# Fitting a nanobody to the edge of an ACT domain

The edge of a β-strand poses an awkward chemical problem. Its backbone offers hydrogen bonds only to a partner in the right register, and that partner's side chains must also fit a surface where greasy and charged groups sit close together. The target here, an ACT domain-containing protein from Salinisphaera, presents such a strand beside a helix, and the binder is a 126-residue nanobody.

Target sequence: MPMNDSPLHTINCRMQPEPAALERVLQVVRKRGFAIERFGAEHEAGQLRIRLSCSGRRCPHMLRAQLNKLCGMESVCLTPSVATASNERLPGALQVQPAV

Starting nanobody: QVQLQESGGGLVQAGGSLRLSCAASGNIELVIGMGWYRQAPGKERELVASIFILGDTRYADSVKGRFTISRDNAKNTVYLQMNSLKPEDTAVYYCAASAYSYSTPVYFSWDNFDYWGQGTQVTVSS

In silico complex, binder last:
Amino acid sequence: MPMNDSPLHTINCRMQPEPAALERVLQVVRKRGFAIERFGAEHEAGQLRIRLSCSGRRCPHMLRAQLNKLCGMESVCLTPSVATASNERLPGALQVQPAV
Amino acid sequence: QVQLQESGGGLVQAGGSLRLSCAASGNIELVIGMGWYRQAPGKERELVASIFILGDTRYADSVKGRFTISRDNAKNTVYLQMNSLKPEDTAVYYCAASAYSYSTPVYFSWDNFDYWGQGTQVTVSS
């Protein structure tokens, strides 16, 4: 597989739980030019909580700003990168576990 | 809970084609990703192809150019078009999906899925 050198970003969203909320978040991320690598989502404490890992060279703060405009969005945070070679460490990328 | 039902398997001559289908049903708000795995006798189950809700696809190297995964989001259905089939493609093919519901968290990655079908046999004779 060709190496993708695009930076990785981890984004945490908390928002009102609506039927299409998760899809809207995913659509904004994709539309802004980021590739979705993995994510988790769950309802907790009356919120939809999303932890998303994506890659792309565009400014992630602009992505955060666009996500904040979504109806029902309560917070959007970028997780700080841990200094490593070319890889961003993804703290808690799997914090949202499947209920299997 | 989510149920997956595969169909379209069978016996085909080498060089032929088959189209597998898999429909997801149950308590589903959104099907995030779907994929196909296969397992030949005496071998480990392997990922064949996967497709994300927004259309992106990934394929195993052994099937690139011969197999095409596609989906119909309105029907929560995924398809695997298998062309230029070889005896080495003989296996039980399993549908897999990651699905989100109000009551059940989802975890998505390109090669790991939450729900699995019962499997459908594909046999390619020489």
């Amino acid at each position: 597989m060709p190496m993708n050198d695009s930076p990785l970003h981890t984004i945490n969203c908390r928002m009102q739980p609506e039927p299409a909320a998760l899809e809207r978040v995913l659509q904004v991320v994709r539309k802004r030019g980021f590739a979705i690598e993995r994510f988790g989502a769950e309802h907790e404490a009356g919120q939809l909580r999303i932890r998303l890992s994506c890659s792309g060279r565009r400014c992630p703060h602009m992505l955060r700003a666009q996500l904040n405009k979504l109806c029902g969005m309560e917070s959007v945070c970028l997780t700080p990168s841990v200094a490593t070679a070319s890889n961003e460490r993804l703290p808690g990328a799997l914090q949202v576990q499947p209920a299997v | 809970q989510v149920q997956l039902q595969e169909s379209g398997g069978g016996l085909v001559q080498a060089g032929g084609s088959l189209r597998l289908s898999c429909a997801a049903s149950g308590n589903i708000e959104l099907v995030i990703g779907m994929g196909w795995y296969r397992q030949a006798p005496g071998k480990e189950r392997e990922l064949v192809a996967s497709i994300f809700i927004l259309g992106d696809t990934r394929y195993a190297d052994s099937v690139k150019g011969r197999f095409t995964i596609s989906r119909d989001n309105a029907k929560n259905t995924v398809y695997l078009q298998m062309n230029s089939l070889k005896p080495e493609d003989t296996a039980v093919y399993y549908c897999a999906a990651s699905a989100y519901s109000y009551s059940t968290p989802v975890y998505f990655s390109w090669d790991n899925f939450d729900y699995w079908g019962q499997g459908t046999q594909v046999t390619v004779s020489s």

Numbering runs sequentially along each chain and follows no antibody scheme. Every structure and binding effect described here is computed rather than measured.

The target's strand runs from Ile36 to His43, and its helix contributes Leu22, Glu23, Leu26, Gln27 and Arg30. At the start, the binder's CDR3 loop lies along the strand while CDR2 reaches the helix. A script chooses each substitution and applies it to the template, the best design so far, which changes only when a variant is predicted to improve on it.

## 1. Thr104 to Ser

With Thr104 changed to Ser, predicted binding holds about level. This CDR3 position makes no lasting contact with the target as either residue, so the lost methyl group probably has little to do at the interface. The binder's Phe52 picks up a contact with target Leu26, without evident benefit. The starting design remains the template.

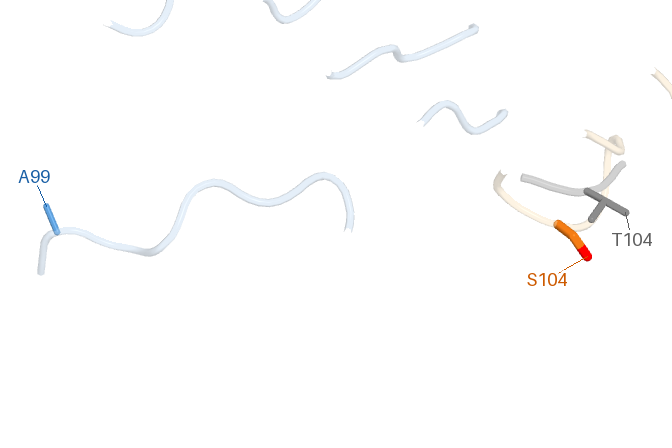
Thr104 to Ser near target Ala99, with the old side chain in gray, the new one in orange and target residues in blue. Here and below, any dashes link polar atoms that lie close in one sampled model; the text goes by what most predictions agree on, which may be fewer bonds.

## 2. Val106 to Phe

Against the template, Val106 to Phe is predicted to give a better binder. Valine in this part of CDR3 rests against target Ala41 and forms a backbone hydrogen bond with it. Phenylalanine keeps that bond and brings its ring against target Phe39, plausibly burying more nonpolar surface.

Elsewhere, the binder's Phe52 meets target Leu26 and its Tyr107 meets Arg38, while its Tyr100 stops leaning on His43 and Leu48. Phe106 is carried forward.

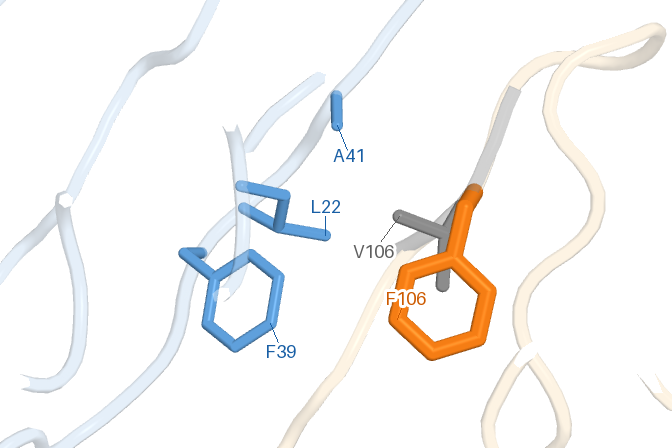
Val106 to Phe, with target Leu22, Phe39 and Ala41.

## 3. Trp110 to Arg

With Arg in place of Trp110, the binder is expected to bind far more weakly. This CDR3 tryptophan hydrogen-bonds to the backbone of target Ile36 and lies against Glu37, whereas the variant has no reliable bound arrangement. Arginine might seem a natural partner for glutamate, but a flexible, charged chain probably cannot replace a flat ring that holds its hydrogen-bond donor in place. Trp110 stays.

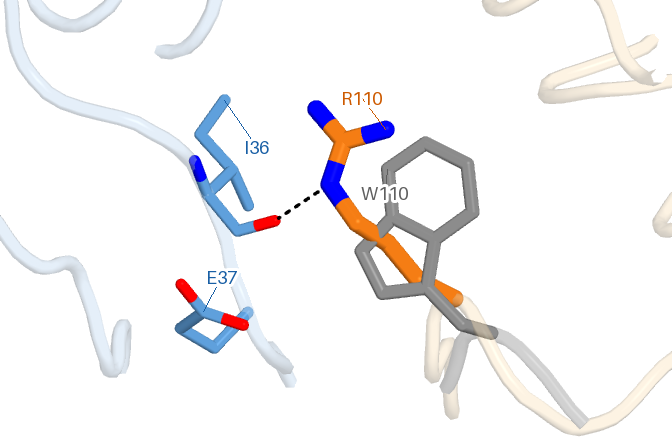
Trp110 to Arg, with target Ile36 and Glu37.

## 4. Tyr102 to Phe

Tyr102 to Phe appears, in the model, to impair binding severely. Both rings sit against target His43, at the end of the strand, and the only contact lost is elsewhere, between binder Tyr107 and target Arg38. The contacts do not explain so large a drop, and they show no hydrogen bond from the tyrosine hydroxyl to the target. The template is unchanged.

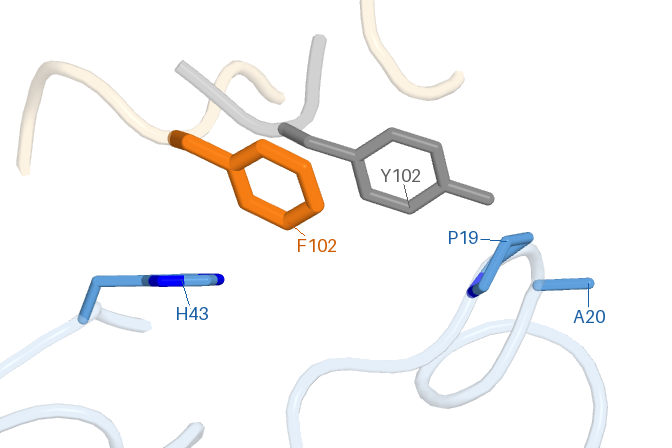
Tyr102 to Phe, with target Pro19, Ala20 and His43.

## 5. Phe52 to Trp

The Phe52 to Trp substitution sharply reduces predicted affinity. From CDR2, phenylalanine touches target Leu26, Ile36 and Phe39, a hydrophobic patch where helix meets strand. Tryptophan holds on to none of them, which suggests that the larger ring does not fit.

A few contacts appear elsewhere, but binder Leu30 leaves target Glu23, and the salt bridge from binder Arg58 to target Glu37 breaks. Phe52 is retained.

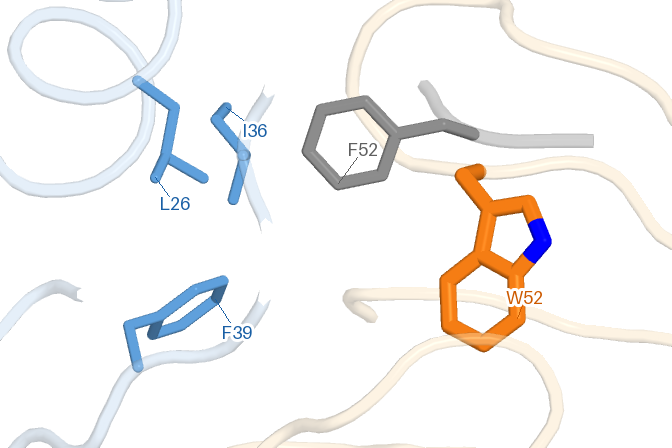
Phe52 to Trp, with target Leu26, Ile36 and Phe39.

## 6. Tyr107 to His

When Tyr107 becomes His, predicted binding worsens. The CDR3 tyrosine lies against target Arg38, while histidine only grazes Phe39 and Gly40. A broad aromatic face suits arginine's long chain and flat charged tip, and the smaller, more polar imidazole probably covers them less well. The template keeps Tyr107.

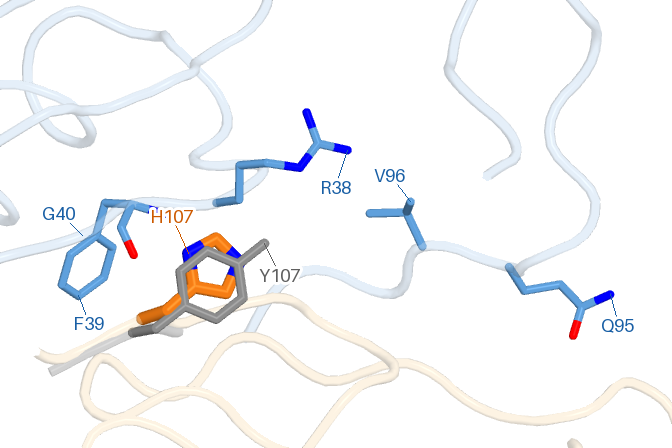
Tyr107 to His, with target Arg38, Phe39 and Gly40.

## 7. Ser109 to Pro

Ser109 to Pro is predicted to leave a much poorer binder than the template. Serine only brushes target Glu37 and Arg38, yet with proline the binder cannot be placed with confidence. The likely cause is the backbone: proline removes an amide hydrogen and restricts the chain between binder Phe108 and Trp110, both of which hydrogen-bond to the strand. Ser109 stays.

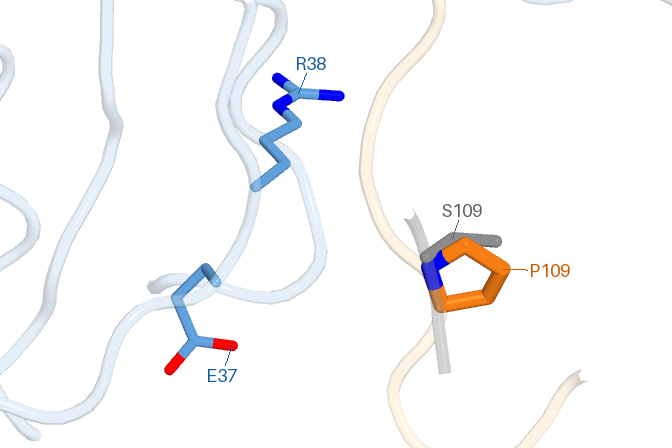
Ser109 to Pro, with target Glu37 and Arg38.

## 8. Tyr100 to Ile

With Ile replacing Tyr100, the binder is expected to hold the target far less well. Tyrosine extends from CDR3 to Leu22 on the target's helix, and the shorter, branched isoleucine scarcely reaches it. The binder shifts, bringing its Tyr102 against target Leu48 but losing the Phe52 contact with Leu26 and the Arg58 salt bridge to Glu37. Hydrophobicity without the reach seems insufficient, and Tyr100 remains.

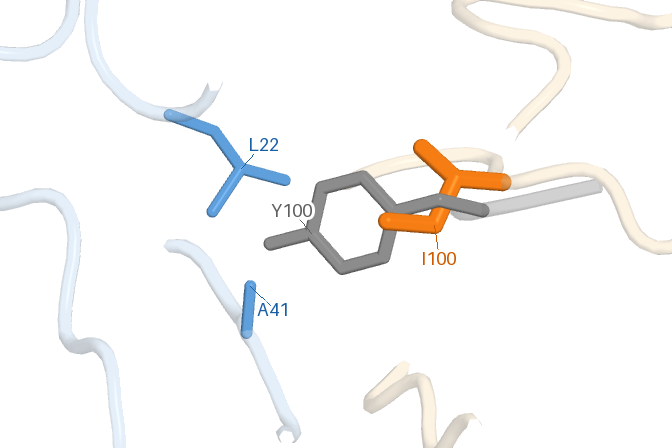
Tyr100 to Ile, with target Leu22 and Ala41 and the old binder laid onto the new pose.

## 9. Arg58 to Trp

Modelling Arg58 to Trp points to a large loss of binding. This CDR2 arginine pairs with target Glu37 and touches Pro2. Tryptophan has no charge to offer and finds no stable contact, so the lost salt bridge is a reasonable explanation.

Binder Trp110 gains a hydrogen bond to the Glu37 backbone, but binder Phe52 and Tyr107 part from target Leu26 and Arg38, respectively. The template keeps its arginine.

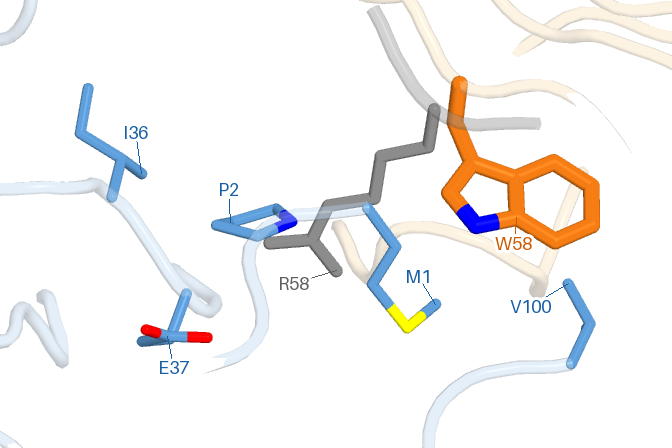
Arg58 to Trp, with target Pro2, Ile36 and Glu37.

## 10. Tyr107 to Met

The Tyr107 to Met substitution greatly lowers computed affinity. Where tyrosine covers target Arg38, methionine leaves the model without a dependable complex. Taken with the histidine variant, this suggests that the position needs a broad, rigid ring, which a flexible chain cannot imitate. Tyr107 stays again.

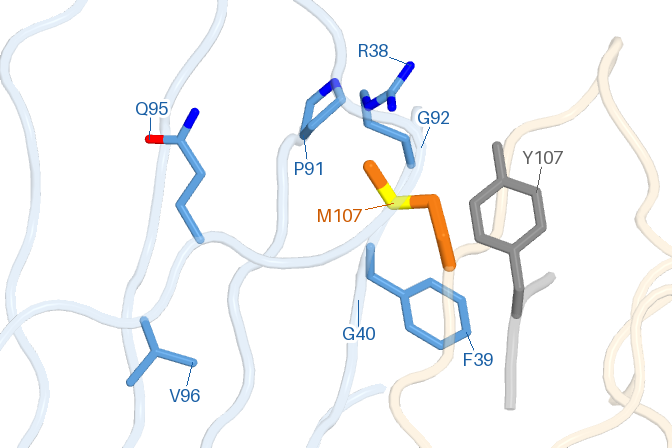
Tyr107 to Met, with target Arg38, Phe39 and Gly40.

## 11. Phe108 to Leu

With Phe108 changed to Leu, predicted binding falls steeply. This CDR3 phenylalanine lies against target Phe39 and shares a backbone hydrogen bond with it, but the leucine variant has no trustworthy docked position. Leucine could in principle make the same bond, so the missing flat ring surface is the likelier cause. The template is unchanged.

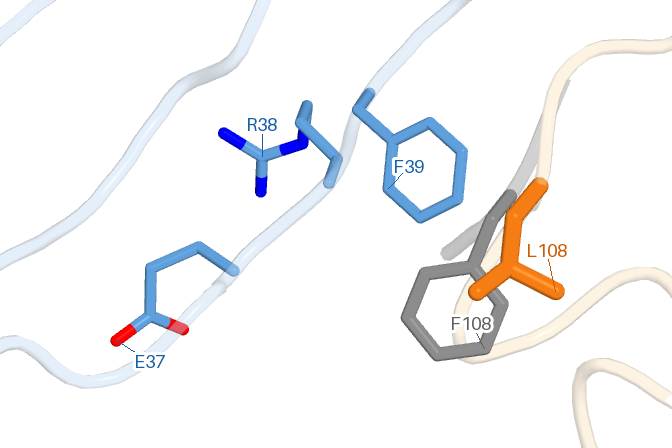
Phe108 to Leu, with target Glu37, Arg38 and Phe39 and the variant laid onto the earlier design's pose.

## 12. Asp56 to Tyr

Compared with the template, Asp56 to Tyr is predicted to make a far weaker binder. The CDR2 aspartate forms a salt bridge with Arg30 on the target's helix. Tyrosine still touches that arginine but cannot balance its charge.

Although binder Tyr100 gains target Ala41, binder Phe52 loses Leu26, Ile36 and Phe39. The charge pair may therefore help seat CDR2 over the hydrophobic patch. Asp56 is kept.

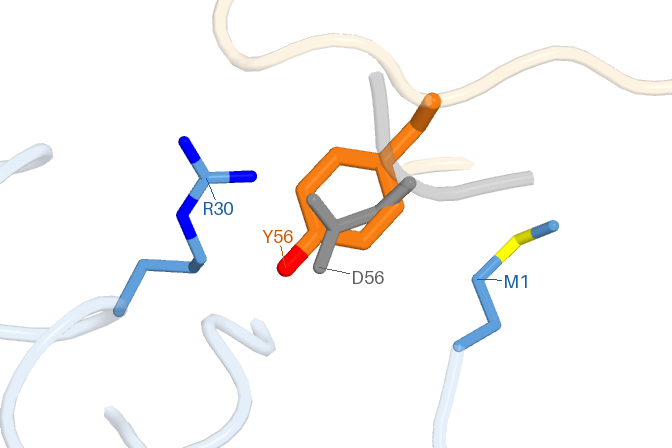
Asp56 to Tyr, with target Met1 and Arg30.

## 13. Phe108 to Trp

With Trp in place of Phe108, the binder is expected to bind the target better. The backbone hydrogen bond and side-chain contact with target Phe39 both survive, and the larger indole also spreads across Ile36, Glu37 and Arg38. Covering more of the strand without disturbing the backbone pairing probably accounts for the gain. Trp108 joins Phe106 in the template.

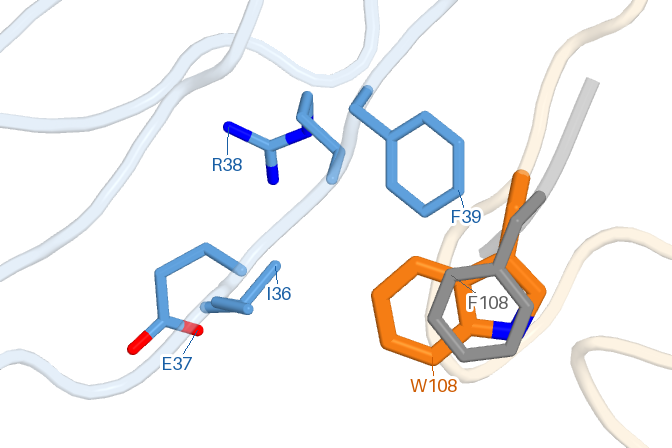
Phe108 to Trp, with target Ile36, Glu37, Arg38 and Phe39.

## 14. Trp108 to Tyr

In the model, Trp108 to Tyr weakens binding drastically. Tyrosine keeps the contact and backbone bond with target Phe39 but gives up Ile36, Glu37 and Arg38. The binder also shifts, and its Trp110 loses both the hydrogen bond to Ile36 and the contact with Glu37. An aromatic ring alone seems unable to match the indole's breadth, so Trp108 stays.

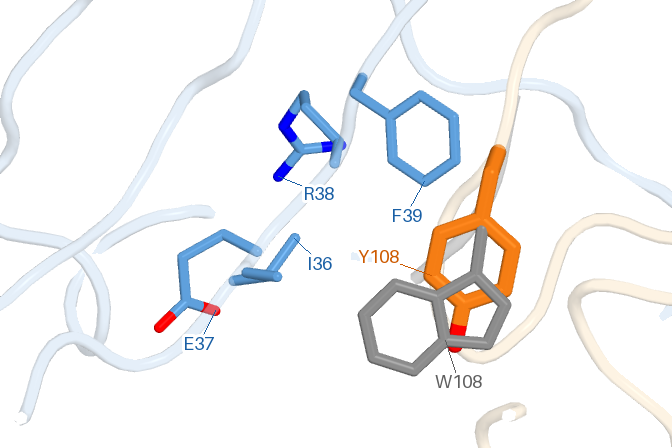
Trp108 to Tyr, with target Ile36, Glu37, Arg38 and Phe39.

## 15. Phe106 to Trp

The Phe106 to Trp substitution causes a large drop in predicted affinity. Phenylalanine sits against target Phe39 while its backbone bonds to Ala41, and with tryptophan no convincing bound arrangement emerges. Since phenylalanine outperforms both valine and tryptophan, the space here seems to suit a single ring. The template keeps Phe106.

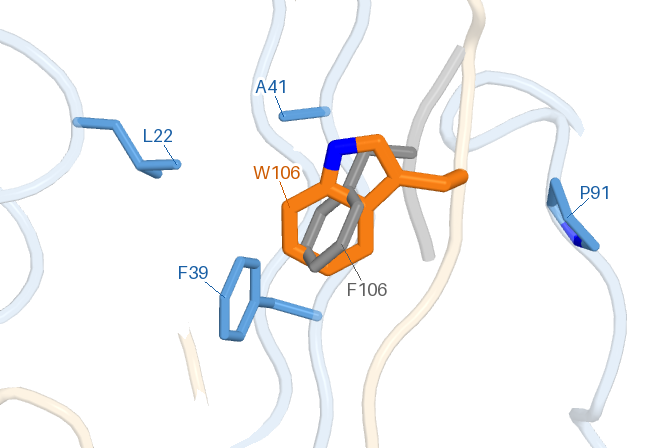
Phe106 to Trp, with target Leu22, Phe39 and Ala41.

## 16. Tyr102 to Pro

When Tyr102 becomes Pro, predicted binding improves. Like tyrosine, proline rests against target His43, but the binder shifts and the backbone at this position now hydrogen-bonds to that histidine. Proline has no amide hydrogen, so its carbonyl is presumably the acceptor.

The ring may hold the loop in a shape that presents this carbonyl, something neither tyrosine nor phenylalanine enforces. Pro102 is carried forward.

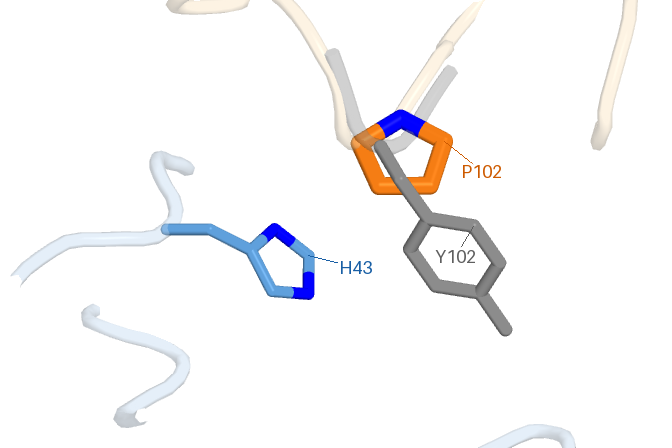
Tyr102 to Pro, with target His43.

## What this target wants

The best design combines Tyr102 to Pro, Val106 to Phe and Phe108 to Trp, all in CDR3. It is predicted to bind far better than the starting nanobody, with a confidently modelled interface.

Final nanobody: QVQLQESGGGLVQAGGSLRLSCAASGNIELVIGMGWYRQAPGKERELVASIFILGDTRYADSVKGRFTISRDNAKNTVYLQMNSLKPEDTAVYYCAASAYSPSTPFYWSWDNFDYWGQGTQVTVSS

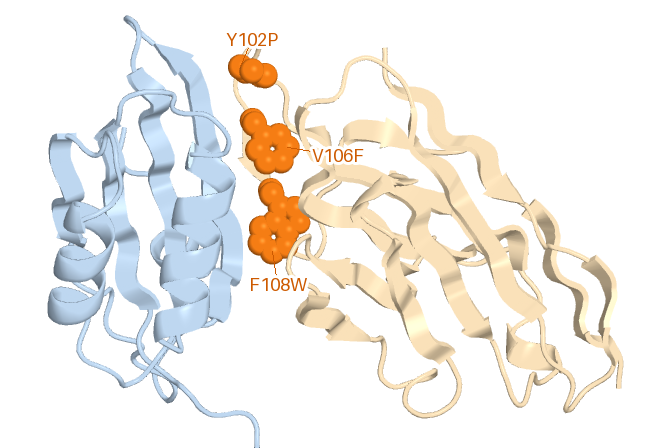
The final complex, with the target in pale blue, the binder in pale orange and the side chains that differ from the start as orange spheres.

The predictions favor a CDR3 that pairs with the target's strand, with backbone hydrogen bonds from binder position 106 to Ala41 and from 108 to Phe39. Along that stretch they favor Phe106 against target Phe39, Tyr107 over Arg38, Trp108 across Ile36 to Phe39, and Trp110 bonded to the Ile36 backbone. At the other end, binder Tyr100 reaches target Leu22, and Pro102 engages His43.

In CDR2, they favor Phe52 on the hydrophobic patch of target Leu26, Ile36 and Phe39, supported by salt bridges from binder Asp56 to target Arg30 and from binder Arg58 to target Glu37. Binder Leu30, Ile32 and Leu54 also contact the target, but no variant tests them.

The models argue against oversized rings at binder positions 52 and 106, smaller or more flexible side chains at 100, 107, 108 and 110, and trading either charged CDR2 residue for an aromatic one. They also disfavor phenylalanine at 102, and proline at 109, beside the paired backbone. Throughout, the predictions favor a ring sized to its own position and a charge kept where the target offers the opposite one.